A glutamate on one helix of MJ0746, an uncharacterized protein from Methanocaldococcus jannaschii, gathers tyrosine, arginine and histidine side chains from the 93-residue minibinder that serves as the starting design. All structures here are generated by a model, and every effect on binding is predicted from them rather than measured.

Target sequence: MELDLINEHKIGVTKGTELEKEVQANFEGECKEVGLYLAMARQAQREGLPEVAEVLIRIAMEEAQHAAHFAEMNGLISENLKENIEMMLKGECMANKEKKAAATKAKELGIDPAHDFFDESSRDEARHAKMLKGILDRYFK

Starting binder sequence: GFEGLTRRERRREAIRKYFEIRRLLDQAERTVDYWMMSVGNPRRERRLIRRLERLARRIDRVIRELNELFPLLAYLMYPHLRELERMLRMMEQ

Structure prediction before any mutation:
């Protein structure tokens, strides 16, 4: 039975409006801040300040929640969860290969720390792809 | 106990327990990942759930020890355990 409701949460409410650019800027800014706060948390851990690191991680997750809301407001994901997951799965597979190529390039350049992290990150992308495939198999057959 | 440790020694021990908790949480996250990938393999799913249960108990124990040394840090770590326990309940459904 299909429900006909009003006042539902809606994706894309600011897309095509005067707010679209401001929402996009906030989405991108919040995404960058997630990465920066997590990098700061790693720094705090190395400096023996784990209680500071935990606060920074909490801030990063709140920024990530803001970014998700802005992404929905501007319609950066669709209303079809299965399709969104399939798109991200494809992206993870591409990122897996692209990061391995970057790791190879870093090795050719003699930049060992870059090689190590690109190679590690490439393996993480493969794991992410398998997780997304598992979700599709478990919940969307 | 931690009787007889200086303030600096207690902080050092607390940091050591913090990183142990972080390592265990990382292992738990990987265990959930592998459970998600195990569709159609009930024996592996059950084994991964039991592993996750053991990790949760060990994390709980280390957080309780951390609480004796550094209560604020333990307070900040408990939400990670509660989330893990919530995930276990969902995986058992």
């Amino acid at each position: 039975m299909e429900l006909d409701l009003i006042n539902e949460h809606k994706i894309g409410v600011t897309k095509g409006t005067e707010l679209e650019k401001e929402v996009q800027a906030n989405f991108e800014g919040e995404c960058k801040e997630v990465g920066l706060y997590l990098a700061m948390a790693r720094q705090a851990q190395r400096e023996g300040l784990p209680e500071v690191a935990e606060v920074l991680i909490r801030i990063a997750m709140e920024e990530a929640q803001h970014a998700a809301h802005f992404a929905e407001m501007n319609g950066l994901i669709s209303e079809n969860l299965k399709e969104n997951i399939e798109m991200m799965l494809k992206g993870e597979c591409m990122a897996n290969k692209e990061k391995k190529a970057a790791a190879t390039k870093a090795k050719e350049l003699g930049i060992d720390p870059a090689h190590d992290f690109f190679d590690e990150s490439s393996r993480d992308e493969a794991r992410h792809a398998k997780m997304l495939k598992g979700i599709l198999d478990r919940y969307f057959k | 106990g931690f009787e007889g440790l200086t303030r600096r020694e207690r902080r050092r021990e607390a940091i050591r327990k913090y990183f142990e908790i972080r390592r265990l949480l990382d292992q738990a996250e990987r265990t959930v990942d592998y459970w998600m990938m195990s569709v159609g393999n009930p024996r592996r799913e059950r084994r991964l759930i039991r592993r996750l249960e053991r990790l949760a108990r060990r994390i709980d124990r280390v957080i309780r020890e951390l609480n004796e040394l550094f209560p604020l840090l333990a307070y900040l770590m408990y939400p990670h355990l509660r989330e893990l326990e919530r995930m276990l309940r969902m995986m058992e459904q």

The glutamate is target E54, which forms one patch with Q45, G48, P50 and E51. The binder covers it with the early part of helix 1, with helix 3 and with the loop before helix 3. A second patch, running from target R127 to R138, meets the far end of binder helix 1, the following loop and helix 2. Mutations always refer to the binder, and each variant is made from, and compared with, the best design so far.

Variant 1, M37→I/E68→Q, leaves predicted affinity about the same. In helix 1, isoleucine lies against target K130 and M131 as methionine does, so either hydrophobic side chain seems to serve. Binder position 68, in helix 2, has no lasting contact in either form. The starting design stays.

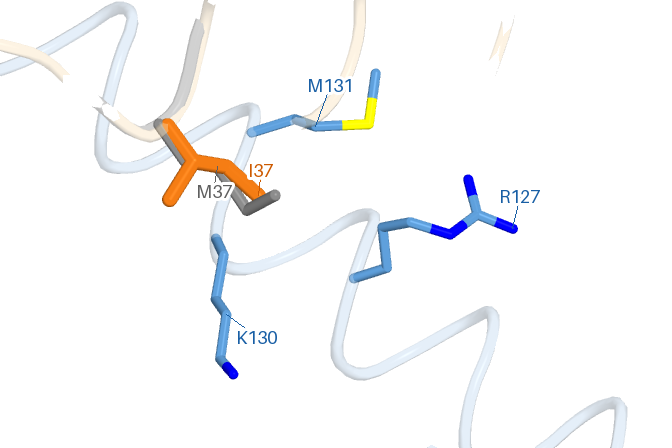
M37→I beside target R127, K130 and M131, with the old side chain gray, the new one orange and target residues blue. In every panel, a dashed line is a polar contact in that particular model; the text counts only contacts that most of the models share.

Variant 2, M37→I/R58→E/F70→N, is predicted to be tolerated, without gain. In the binder loop, a phenyl ring resting on target E51 gives way to an amide that hydrogen-bonds to it, plausibly an even trade. Binder I37 keeps the methionine's partners, and the charge reversal in helix 2 lies off the interface.

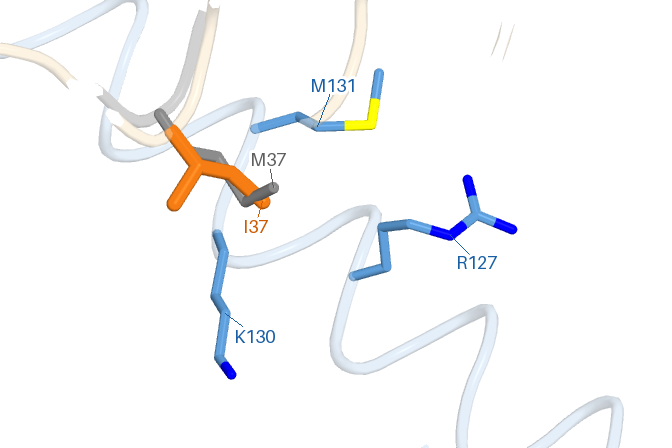
M37→I with target R127, K130 and M131.

With M37→I/R61→A/P71→A, variant 3 shows little change in predicted affinity. Neither alanine, in helices 2 and 3, replaces a residue that holds the target. Binder I37 again meets target K130 and M131, and binder M36 picks up a contact with target G134, to no evident benefit.

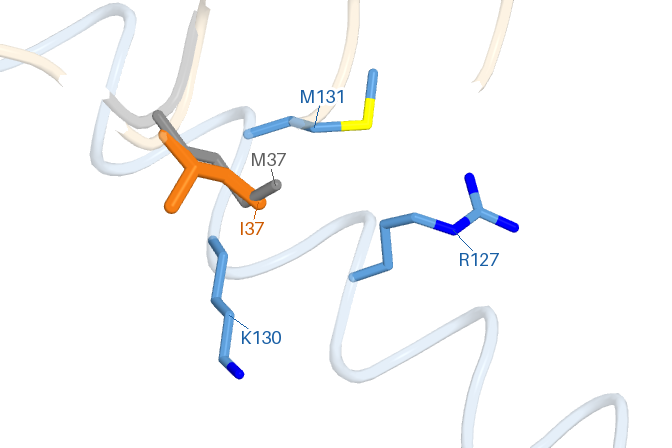
Target R127, K130 and M131 around M37→I.

Variant 4 combines M37→I/Y78→R/E92→Q and is predicted to neither stabilize nor destabilize the complex. Here the isoleucine reaches target K130 but not M131. The two helix 3 positions have no persistent target partner before or after.

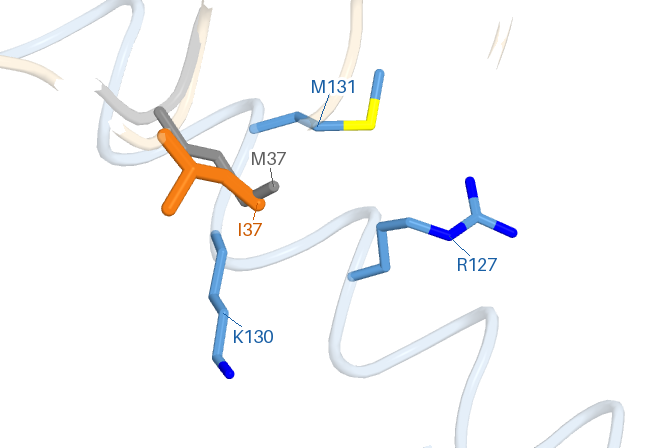
The M37→I site and target R127, K130 and M131.

Predicted affinity is essentially unchanged for variant 5, M37→I/F70→N. Binder I37 sits on target K130 and M131, N70 hydrogen-bonds to target E51, and binder Y34 now leans on target R127. None of the mutations up to here is carried forward.

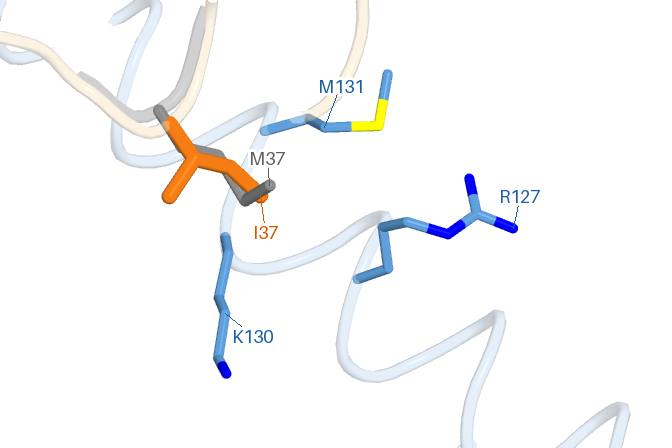
Close-up of M37→I near target R127, K130 and M131.

Variant 6, R30→D/E45→D, is predicted to destabilize the complex. Binder R30 in helix 1 lies against target R127 despite their shared positive charge, and aspartate removes the contact along with the repulsion. In helix 2, D45 keeps the salt bridge to target R138. Binder S38 gains a hydrogen bond to that arginine, but binder V39 loses its packing there, as does binder D33 on target R127. Lost packing may outweigh the better charge match, and the pair is dropped.

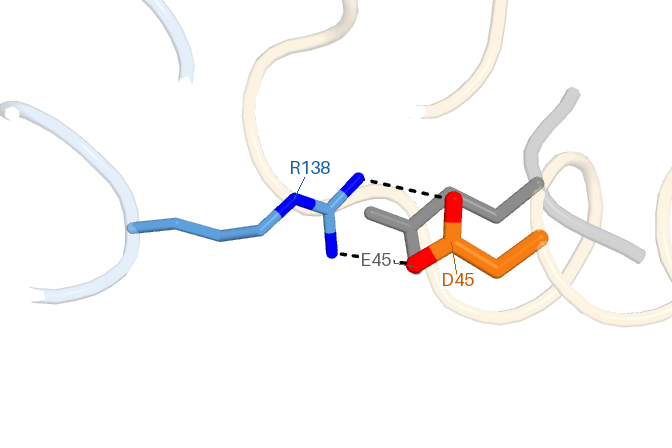
E45→D with target R138.

For variant 7, I15→L/L73→R, predicted affinity is far lower. Originally I15 in helix 1 covers target G48 and P50, while L73 in helix 3 covers target P50 and E51. The mutated binder cannot be placed reliably, so its contacts are unknown. A reshaped side chain and a long charged one may spoil the nonpolar fit around the proline, though their effects cannot be separated.

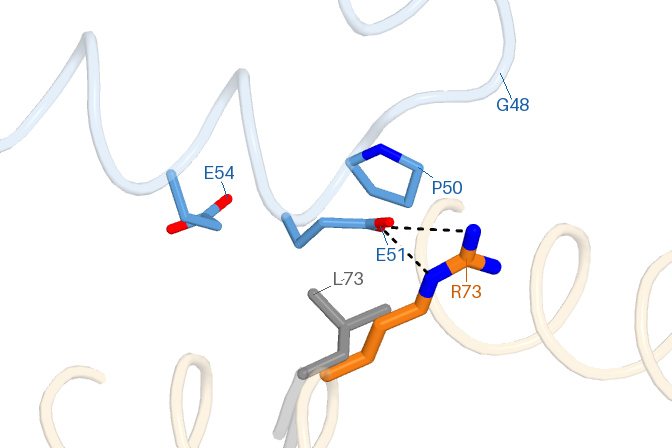
L73→R with target G48, P50, E51 and E54.

Variant 8, R11→N/M36→Q/S38→N, is predicted to be severely damaging. All three lie in helix 1. Beforehand, R11 hydrogen-bonds to the backbone of target G48 and pairs with target E51, M36 rests on target M131 and I135, and S38 grazes target R138. No trustworthy binding arrangement emerges afterwards. Asparagine lacks arginine's reach and charge, and glutamine is polar where the target is hydrophobic, so either could contribute.

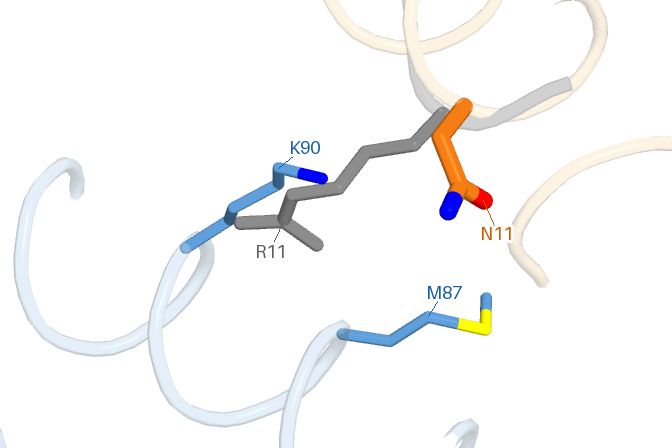
R11→N with target M87 and K90, the old binder overlaid on the new pose.

The mutations F19→Y/R22→W/F70→H give variant 9 a lower predicted affinity. In helix 1, position 19 exchanges packing on target Q45 for a hydrogen bond to its backbone, and position 22 exchanges a salt bridge with target E54 for a hydrogen bond. Binder H70 only brushes target E51, where phenylalanine had packed. Depriving target E54 of its positive partner is a plausible cause, but it is not tested alone.

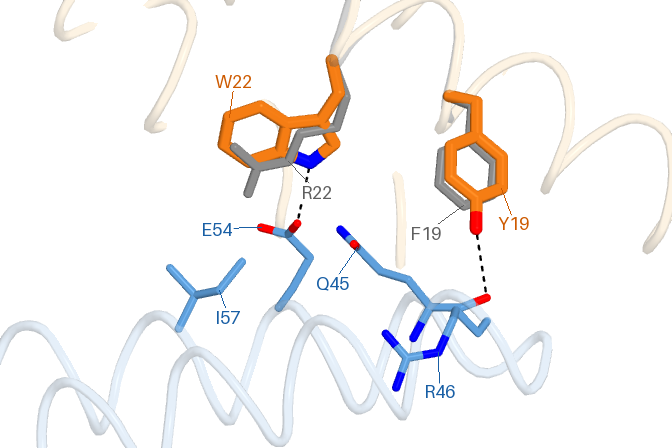
R22→W and F19→Y with target Q45, R46, E54 and I57.

Variant 10, Y18→N/M36→D/L76→M, is predicted to destabilize the complex greatly. Binder Y18 in helix 1 normally hydrogen-bonds to target Q45 and E54 while lying against both and P50, and L76 in helix 3 touches target E51 and E54. The variant's position on the target is uncertain. Asparagine is probably too small to stand in for the ring, and aspartate would bring a charge to hydrophobic target M131 and I135. The starting design remains the best so far.

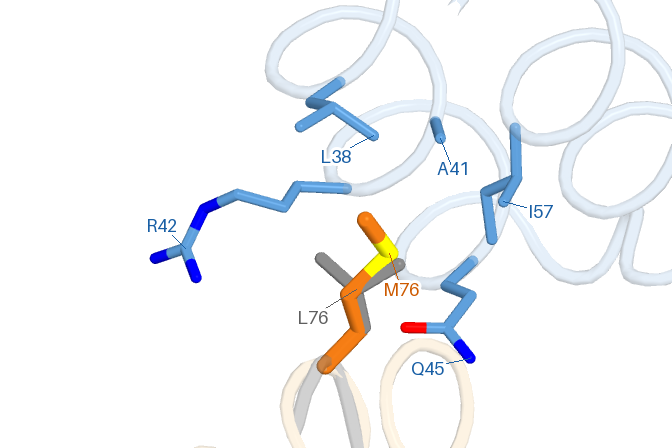
L76→M with target L38, A41, R42, Q45 and I57, the old binder overlaid on the new pose.

Variant 11, M37→I/F70→N/L84→A, is predicted to stabilize the complex. Binder I37 retains the packing on target K130 and M131, and N70 replaces ring packing with a hydrogen bond to target E51. That pair makes no difference in variant 5, which points to L84→A, at least in this combination. Position 84 in helix 3 has no regular target contact as either residue, so the contacts do not explain the gain. All three mutations are carried forward.

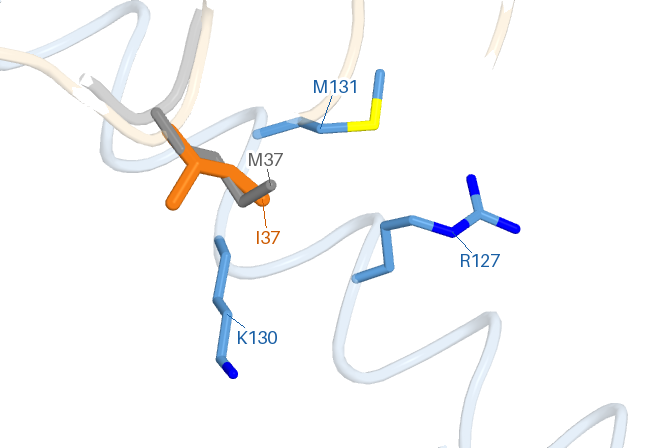
M37→I alongside target R127, K130 and M131.

In variant 12, Y18→S/R30→Q/H80→Y, predicted affinity falls sharply. No dependable pose is found. Serine is unlikely to span target Q45, P50 and E54 as tyrosine does, and a bulkier residue at binder position 80, in helix 3, may disturb the histidine's hydrogen bond to target E54. Any relief from removing the positive charge beside target R127 is evidently not enough.

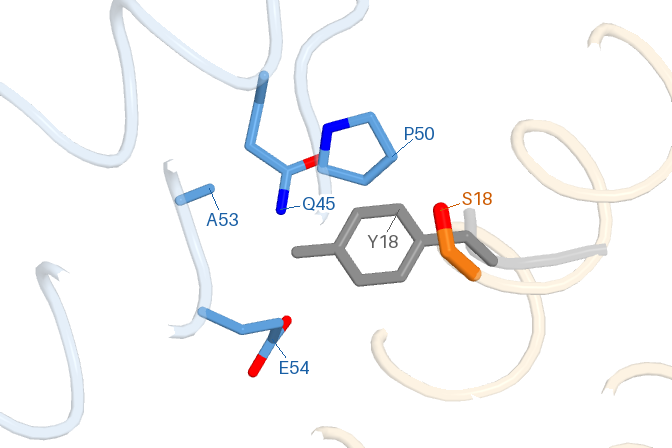
Y18→S with target Q45, P50, A53 and E54.

Variant 13, Q27→M/R58→E, is predicted to be tolerated but brings no advantage. These positions, in helices 1 and 2, do not engage the target before or after, which fits the flat result. Neither mutation is kept.

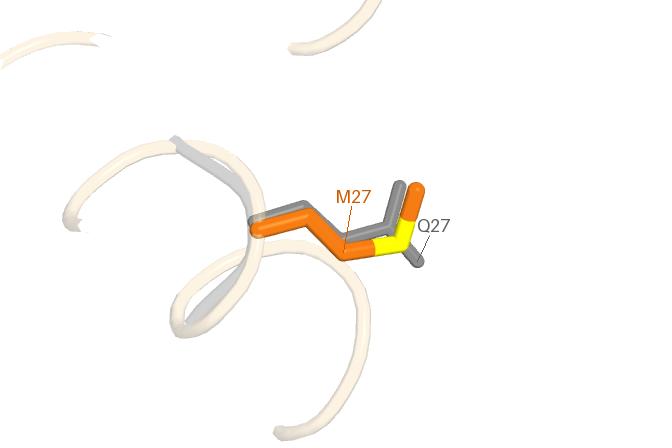
Q27→M, with no target residue near enough to draw.

Predicted affinity is slightly higher for variant 14, R12→E/S38→A. Both sit in helix 1, where position 12 stays off the target and position 38 skims target R138 as either residue. The contacts offer no explanation, although alanine's preference for helices could help. This becomes the best design so far.

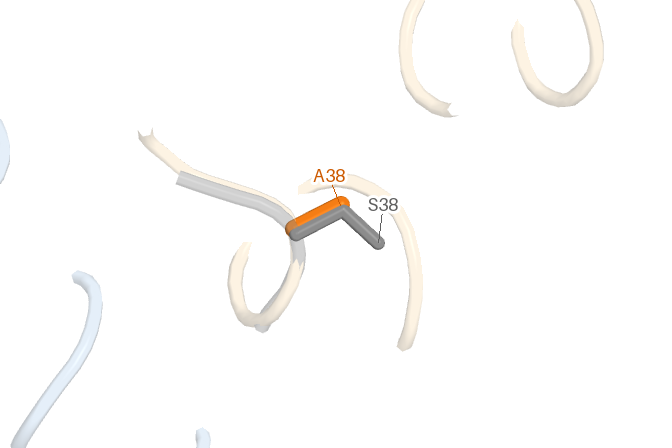
S38→A, with no target residue in drawing range.

Variant 15, W35→Q/M36→F, is predicted to be damaging. Near the end of helix 1, Q35 preserves the backbone hydrogen bond to target R138 but loses the tryptophan's packing against it. Binder F36 touches target M131 and no longer I135. Packing also disappears between binder D33 and target R127, and between binder V39 and target D137 and R138. A broad ring next to a flexible methionine seems to seat this whole region better, and both are retained.

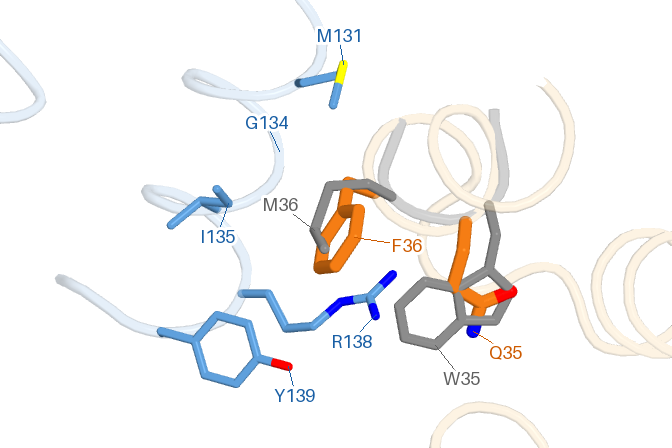
M36→F and W35→Q with target M131, G134, I135, R138 and Y139.

Variant 16, D26→F/R44→E/R86→A, is predicted to be slightly advantageous. The mutations fall one in each helix, and none of the old or new side chains contacts the target consistently. An effect on the binder's fold or overall charge is possible, but the interface shows no cause. All three are carried forward.

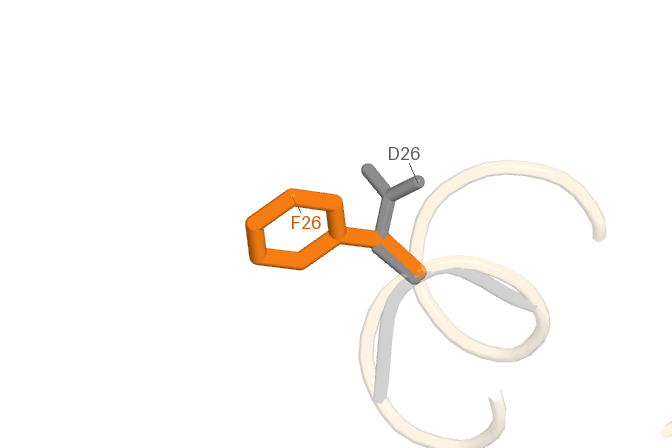
D26→F, with no target residue close enough to show.

With R22→V/D33→F/A38→V, variant 17 has a much lower predicted affinity. These helix 1 mutations remove the charges that pair binder R22 with target E54 and binder D33 with target R127. The aspartate also lies against target M131, whereas binder A38 hardly reaches target R138. The new pose is too uncertain to read, but losing salt bridges in both patches is a likely reason. The variant is discarded.

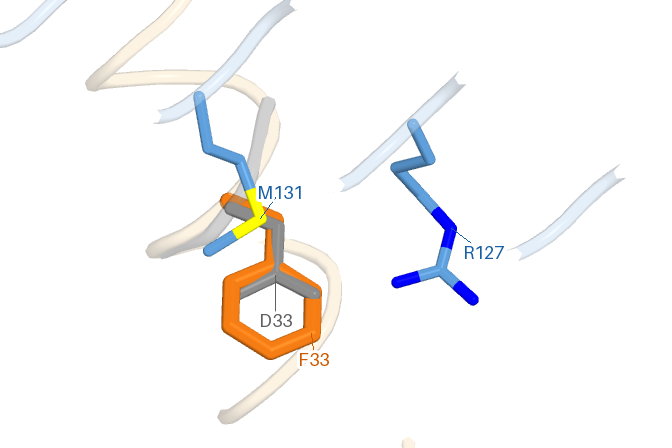
D33→F with target R127 and M131.

Variant 18, N41→D/E68→Q, leaves the predicted stability of the complex about where it was. Neither loop position 41 nor position 68 in helix 2 has a steady target partner, before or after. A backbone hydrogen bond appears between binder L76 and target R58 without apparent benefit, and the mutations are not kept.

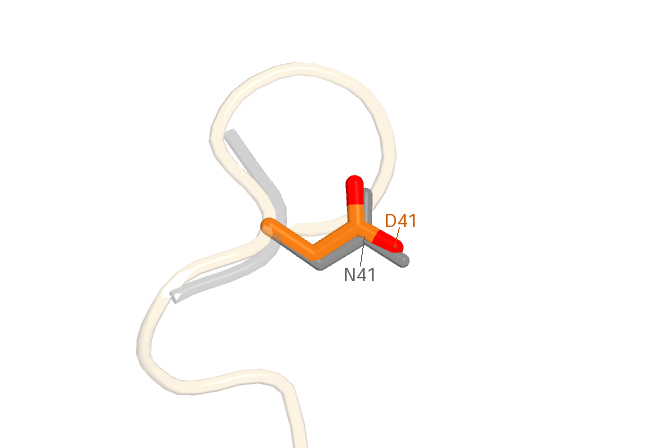
N41→D, with no target residue near enough to draw.

Variant 19, N41→D/A56→I, is predicted to stabilize the complex slightly. Both positions remain off the interface, so contacts do not account for the result. Isoleucine in helix 2 might improve the binder's internal packing, but variant 18 also differs at position 68 and does not cleanly isolate it. Both mutations are kept.

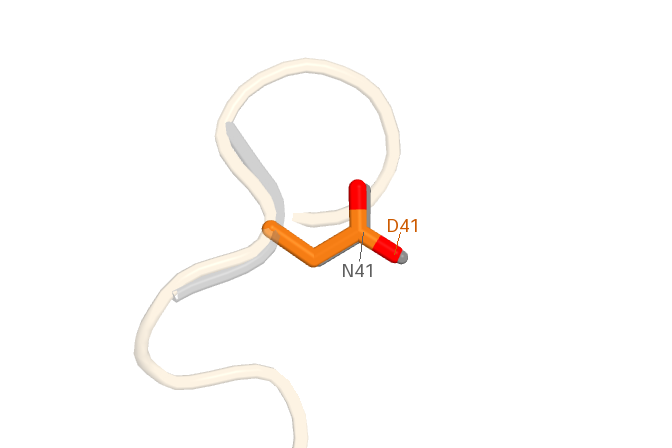
Close-up of N41→D, with no target residue in range.

Variant 19 is the best design overall, with a predicted affinity far higher than that of the starting design and a confidently modelled interface. It carries R12→E/D26→F/M37→I/S38→A/N41→D/R44→E/A56→I/F70→N/L84→A/R86→A.

Final binder sequence: GFEGLTRRERREEAIRKYFEIRRLLFQAERTVDYWMIAVGDPREERRLIRRLERLIRRIDRVIRELNELNPLLAYLMYPHLREAEAMLRMMEQ

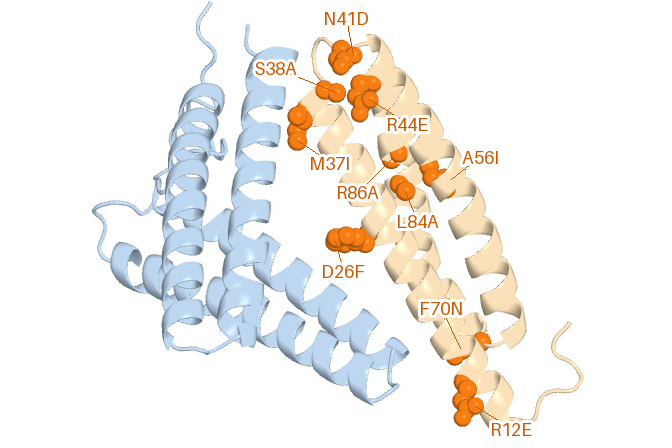
The whole final complex, with the target pale blue, the binder pale orange and side chains that differ from the start as orange spheres.

At the first patch, the predictions favor surrounding target E54 with a tyrosine at binder position 18, a positive arginine at 22 and a hydrogen-bonding histidine at 80, supported by hydrophobic L76 and M77. They also favor aliphatic binder I15 and L73 around target P50, binder F19 on target Q45, and the long, positive binder R11 reaching target G48 and E51. Binder position 70 accepts phenylalanine or asparagine.

At the second patch, they favor acidic binder D33 and E45 opposite target R127 and R138, with binder W35 and V39 packed against the latter. Flexible, nonpolar binder M36 suits target M131 and I135, and either methionine or isoleucine serves at binder position 37.

Variants that remove these salt bridges, shrink the aromatic residues at 18 or 35, or put polar groups on the hydrophobic contacts are predicted to bind less well, although each combines several mutations. Removing the like charge at binder R30 rescues neither variant that includes it. The predicted gains come with the main contacts preserved and mutations mostly outside the interface, for reasons the contacts do not reveal.